Designing an antibody Fv against methylenetetrahydrofolate reductase

This site on methylenetetrahydrofolate reductase from Fusobacteriales poses a problem of mixed charge. Its helices and loops present a cluster of lysines and arginine, a neighboring acidic stretch, and scattered hydrophobic side chains. A binder has to accommodate all of them without stranding a charge away from water. The structures and binding outcomes described here all come from computational prediction, not from measurement.

Target sequence, possibly a single domain: MKNKVEAGTDFLTSQMFFDNDIFIKFKEKAEKLDIKVPLVAGIMPVTNAKQIKRIIELSKCSVPQKLDKLLEKYGDNPESMKKAGIMYASEQIIELLAYGIKGIHIYTMNKPEIAKEIMKNIEFAR

Starting Fv: VH: QVQLQQSGPELVKPGVSVKISCKASGYTFDTFDMYWVKQRPGQGLEWIGWIDPEEGETKYNEKFKGKATLTADTSSSTASMQLSSLTSEDSAVYFCARGTVIGLGYWGQGTSVTVSS VL: DIVLTQSPASLAVSLGQRATISCRASESLDEYDEDSMNWYQQKPGQPPKLLIYRVSNLLSGIPARFSGSGSRTDFTLTINPVEADDVATYYCQQELPGYVTFGSGTKLEIK

Numbering is sequential along each chain, with no antibody scheme applied. Binder residues carry the prefix VH or VL, and unprefixed residues belong to the target. Each step modifies the running best, initially the starting Fv, and is compared with it.

1. What follows from VH D52→Q/VL S60→W? The result is a large predicted loss, and the starting design stays. VH D52 in CDR-H2 forms a salt bridge with K50, while VL S60 in CDR-L2 hydrogen-bonds to E72 through both backbone and side chain. The variant cannot be placed reliably on the target. Glutamine gives up the charge and tryptophan swaps a small hydroxyl for a bulky ring, so either could be responsible.

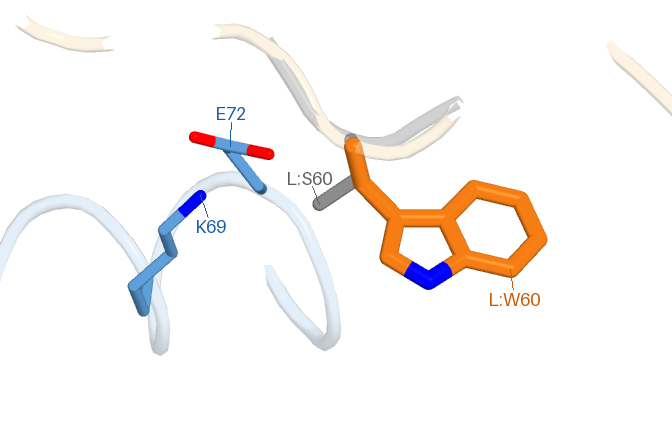
VL S60→W, laid onto the earlier pose near K69 and E72, with the old side chain gray, the new one orange and target residues blue. Throughout, dashed lines are the polar contacts of just the one model drawn; the text follows the consensus of the predictions, so the two can differ.

2. How does VL Y32→A/VL P97→D fare? It brings a predicted gain and becomes the running best. In CDR-L1, the tyrosine only grazes K60, whereas the smaller alanine packs against it. In CDR-L3, the proline has no lasting contact, but the aspartate forms a salt bridge with K60. Giving this lysine room and a countercharge plausibly helps, though the two contributions cannot be separated.

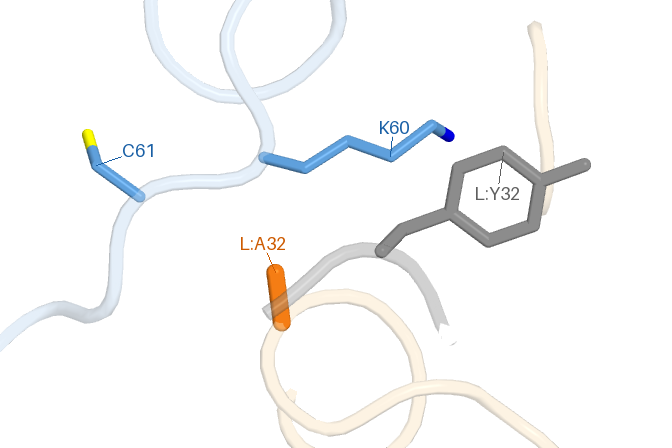
VL Y32→A near K60 and C61, with the old binder laid onto the new pose.

3. What comes of VH R98→K/VL A32→Y/VL Y53→H? The variant is inferior by the score and is set aside. VH K98 preserves the CDR-H3 salt bridge to D76, and the restored VL Y32 packs against K60 as alanine does. Framework residue VL Y53 lies against D68 and E72 and hydrogen-bonds to E72, but histidine engages only D68. VL L59 also leaves E72, and VL N57 loses its bonds to Q65 and D68. A looser hold on this helix may explain the decline.

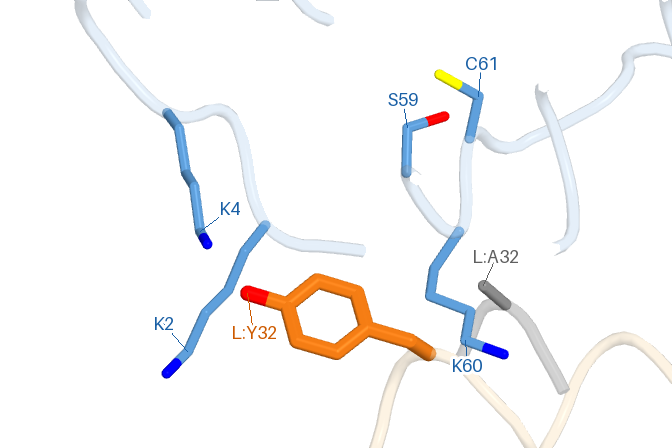
VL A32→Y, with target residues including S59, K60 and C61.

4. Does VL D33→E/VL L59→F change the picture? The calculation finds little difference, so the running best stands. Glutamate keeps the CDR-L1 salt bridge to K60, and phenylalanine rests on E72 as leucine does in CDR-L2. Both replacements conserve their chemistry. Elsewhere, added VH packing on K50, I56 and G75 may offset lost VL contacts with D68 and E72.

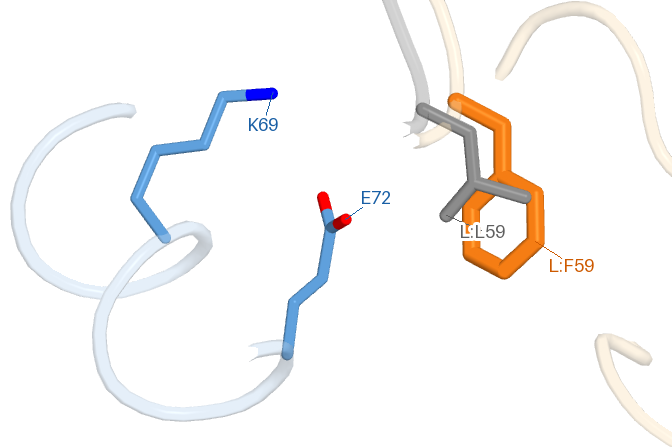
VL L59→F beside K69 and E72.

5. Where does VH T31→D/VL E31→Y/VL D33→G lead? The calculation favors it, and all three replacements carry forward. VH T31 in CDR-H1 merely brushes K50, while aspartate packs on N48 and makes a backbone-to-backbone hydrogen bond with K50. VL E31 in CDR-L1 scarcely reaches M1, while tyrosine lies against I56 and K60 and hydrogen-bonds to the I56 backbone. A ring tipped with a hydroxyl seems well suited to that partly hydrophobic surface. Glycine surrenders the VL D33 salt bridge to K60, which is thus dispensable in this combination.

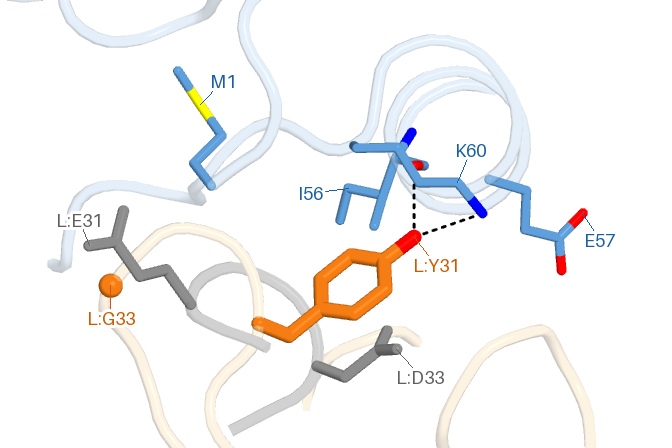
VL E31→Y/VL D33→G near M1, I56, E57 and K60.

6. What happens with VH D33→W/VH D52→S/VL N57→Y? The design is far inferior by the score and is dropped. In the running best, VH D33 in CDR-H1 pairs with K53 and R54, VH D52 pairs with K50 and R54, and VL N57 in CDR-L2 hydrogen-bonds to Q65. No dependable pose emerges for the variant. Stripping acids from the basic cluster is a likely cause, though the new rings could also crowd the interface.

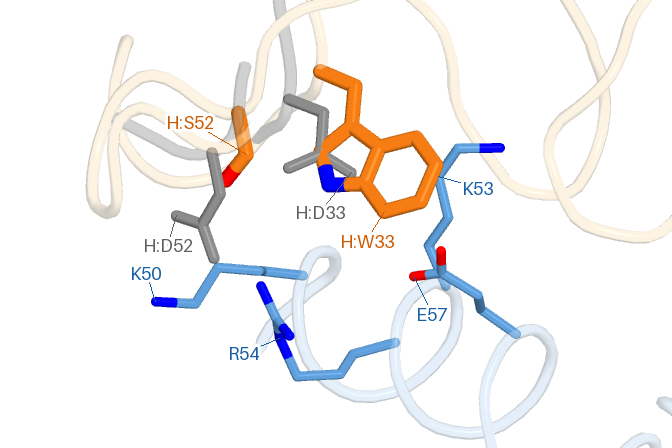
VH D33→W/VH D52→S facing K50, K53, R54 and E57.

7. How is VH Y27→F/VH F32→I received? It is strongly disfavored by the calculation and goes no further. Within CDR-H1, VH Y27 makes only glancing contact with D76, and VH F32 packs on A49. The variant's placement is too uncertain to give new contacts. A branched isoleucine may cover the small A49 less well than a flat ring, or either replacement may reshape the loop.

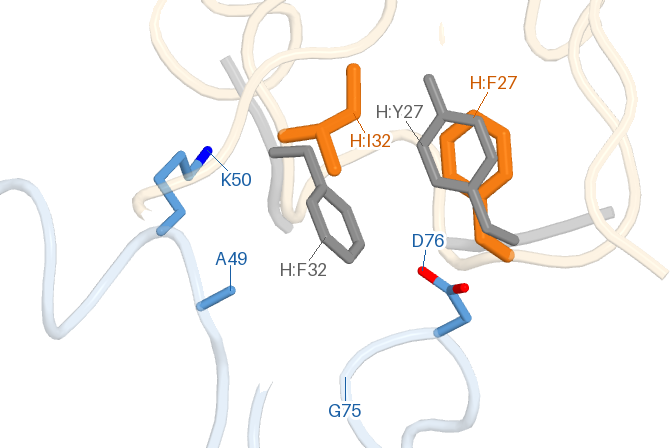
VH F32→I/VH Y27→F near A49, K50, G75 and D76.

8. What does VL G33→L/VL E34→L/VL L59→F do? A large predicted loss follows, leaving the running best in place. Beforehand, VL G33 has no persistent partner, VL E34 packs on S62 and VL L59 packs on E72. Afterwards the model finds no convincing arrangement. Since VL L59→F is tolerated in step 4, suspicion falls on the adjacent leucines, which make CDR-L1 bulkier and greasier and remove the freedom of glycine.

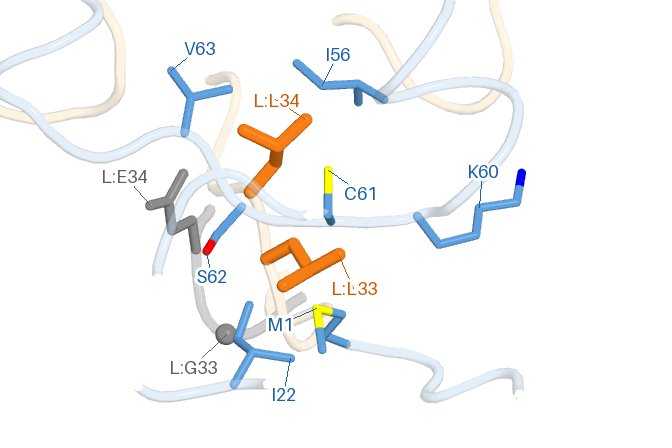
VL E34→L/VL G33→L, laid onto the earlier pose near target residues including K60, C61 and S62.

9. What is the effect of VH Y35→V/VL Y31→N? The variant is markedly inferior by the score and is not kept. VH Y35 in CDR-H1 hydrogen-bonds to K53, whereas valine, short and lacking a hydroxyl, makes no steady contact. Asparagine gives up the hold of VL Y31 on I56 and only skims K60. Packing by VH I102 on L71 and VL A32 on C61 also disappears. Either missing tyrosine could account for the decline.

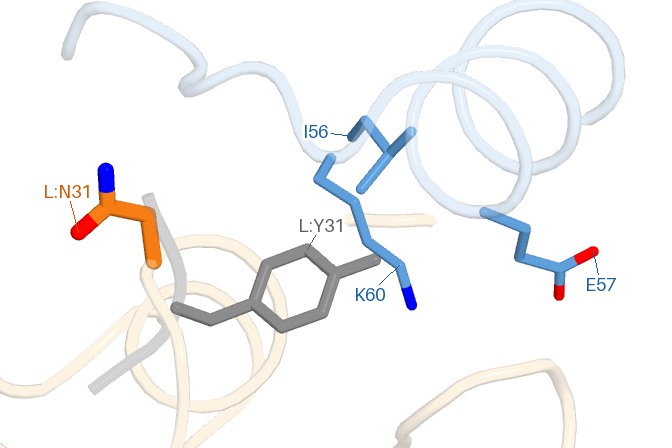
VL Y31→N near I56, E57 and K60.

10. How does VH Y27→F/VL Y31→H/VL L59→S compare? It is about level by the score, and the running best is retained. VH F27 packs on D76, which tyrosine hardly reaches, while VL S59 largely lets go of E72. VL H31 still lies against K60 but loses the contacts with I56. That tolerance suggests the loss in step 9 owes more to VH Y35→V, or to lacking any ring at VL 31. Likewise, VH F32→I becomes the likelier cause in step 7.

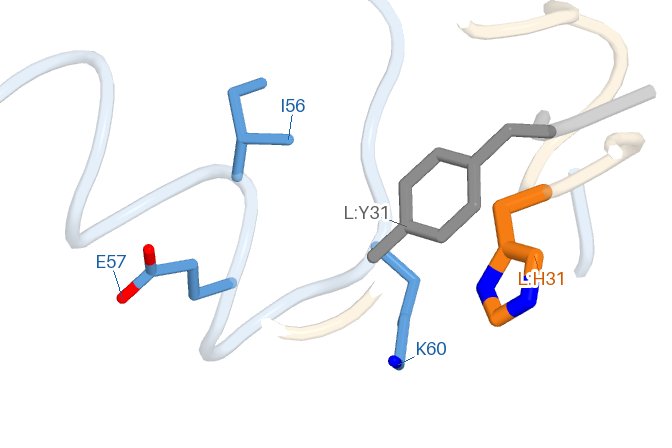
VL Y31→H near I56, E57 and K60.

11. What results from VH I102→F/VL Y53→I? The calculation disfavors it heavily, and it is discarded. VH I102 in CDR-H3 packs on D68, L71 and E72, and VL Y53 also leans on D68. The variant yields no trustworthy pose. Exchanging branched and aromatic shapes against the same helix may spoil a close fit, even though both new side chains are hydrophobic.

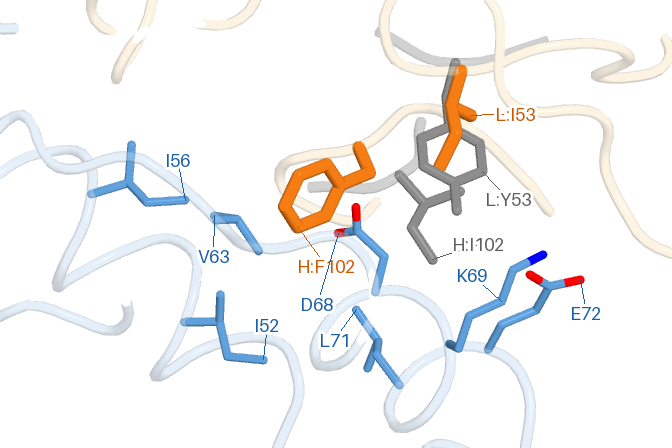
VH I102→F/VL Y53→I, laid onto the earlier pose near target residues including D68, L71 and E72.

12. Does VH T28→S/VH V101→I make a difference? There is no clear predicted gain or loss, and neither replacement is adopted. In CDR-H1, serine settles against P78, which threonine only grazes. In CDR-H3, isoleucine keeps valine's packing on I52, K53 and I56 and extends it to V63 and L71. This largely hydrophobic patch appears to have room for an extra carbon, but the contacts do not explain why broader packing brings no benefit.

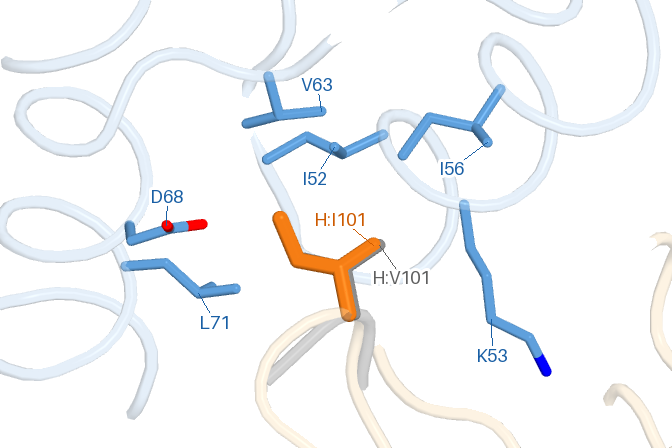
VH V101→I among I52, K53, I56, V63, D68 and L71.

13. How does the model respond to VH D31→L/VL L58→F? It returns a large predicted loss, so the running best holds. VH D31 sits against N48 and bonds to the K50 backbone, while VL L58 in CDR-L2 has only a marginal contact with K69. The variant's position is unresolved. Leucine could in principle keep a backbone bond, so its greasiness beside a polar, basic patch is a possible cause, as is the added ring in VL.

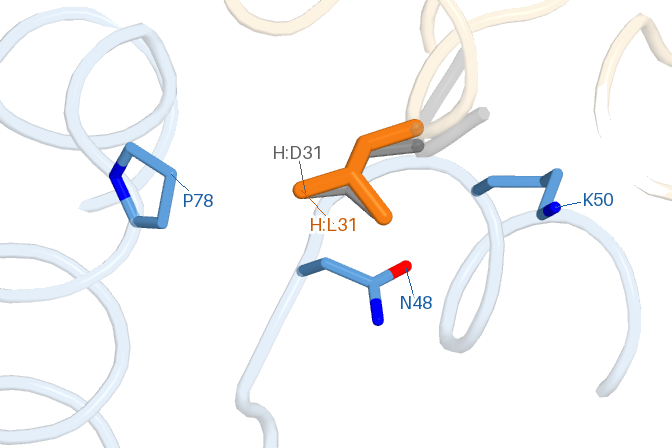
VH D31→L near N48, K50 and P78.

14. What becomes of VH E54→Q/VL Y53→H? It proves far inferior by the score and is left behind. VH E54 in CDR-H2 forms a salt bridge with K50, and VL Y53 packs on D68. No credible pose is available after the replacements. Glutamine keeps the shape of glutamate but not its charge, which may matter beside K50. However, VL Y53→H also accompanies the loss in step 3 and could share the blame.

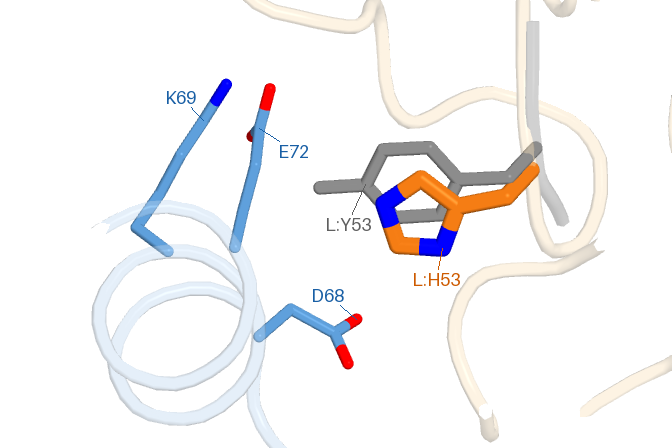
VL Y53→H beside D68, K69 and E72.

15. What does VL E34→T/VL N57→T bring? The pair is superior by the score and becomes the running best. VL T34 is left barely in contact with S62, where glutamate packs, and VL T57 preserves asparagine's hydrogen bond to Q65. Elsewhere, VH W50 gains packing on K53 and VL Y53 regains its hydrogen bond to E72, while VH I102 leaves L71. The replaced residues add no contacts, so the gain may reflect a subtle reseating of the Fv.

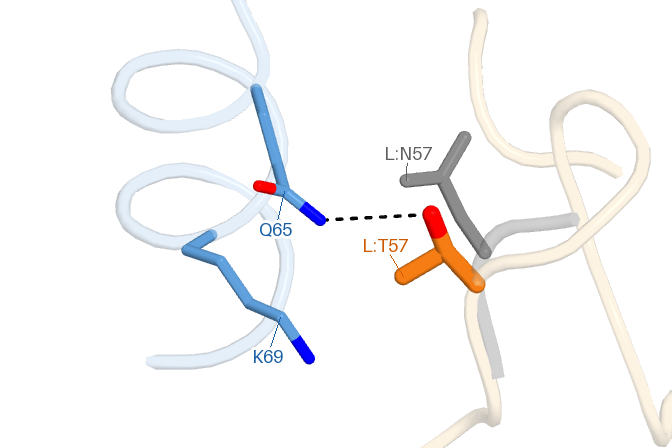
VL N57→T beside Q65 and K69.

16. How does VH I102→W/VL Y99→T turn out? It gives a predicted loss and is not carried forward. Isoleucine packs on D68 and E72, whereas tryptophan reaches A49 and L71 and hydrogen-bonds to D68. Neither residue at VL 99 in CDR-L3 has a steady target contact. Meanwhile, VH D31 loses its backbone bond to K50, VH D33 its salt bridge to R54, and VH W50 its packing on K53. The large ring may gain local contacts by shifting VH away from the basic cluster.

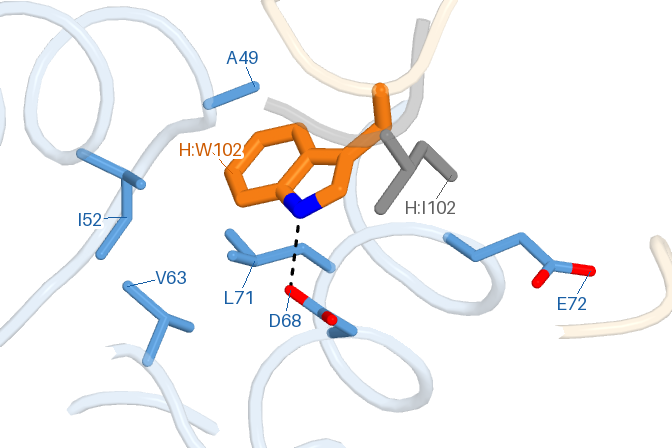
VH I102→W among A49, I52, V63, D68, L71 and E72.

The overall best is the design from step 15, which carries VH T31→D and VL E31→Y/Y32→A/D33→G/E34→T/N57→T/P97→D. It shows a large predicted gain over the start, and its interface is modelled with moderate confidence.

Final Fv: VH: QVQLQQSGPELVKPGVSVKISCKASGYTFDDFDMYWVKQRPGQGLEWIGWIDPEEGETKYNEKFKGKATLTADTSSSTASMQLSSLTSEDSAVYFCARGTVIGLGYWGQGTSVTVSS VL: DIVLTQSPASLAVSLGQRATISCRASESLDYAGTDSMNWYQQKPGQPPKLLIYRVSTLLSGIPARFSGSGSRTDFTLTINPVEADDVATYYCQQELDGYVTFGSGTKLEIK

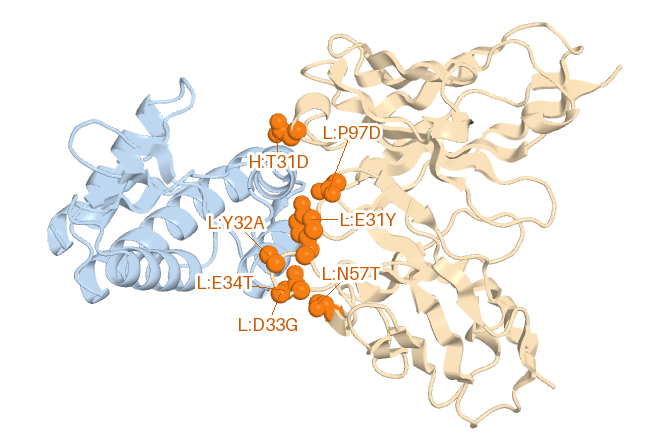
The whole final complex, with the target pale blue, the binder pale orange and side chains that differ from the start as orange spheres.

What does this target want from a binder? Because the replacements come in groups, preferences at single positions remain inferences. The predictions favor acids facing the basic cluster: VH D33, D52, E54 and E57, together with VL E95, pair with the target's K50, K53 and R54. Around them, VH D31 lies against N48, the VH Y35 hydroxyl meets K53, and the VH F32 ring covers A49. Near K60, they favor an acid at VL 97, a ring at VL 31 and small residues at VL 32 to 34.

On the acidic side, the favored design pairs VH R98 with D76 and VL R54 with D68. It offers hydroxyls to E72 from VL Y53 and VL S60, and a small polar side chain to Q65 from VL 57. Between these regions, branched aliphatic residues suit VH 101 and VH 102. The predictions argue against neutralizing the VH acids, putting large rings at VH 102, adding leucines at VL 33 and 34, or giving up VH F32, VH Y35 or VL Y53.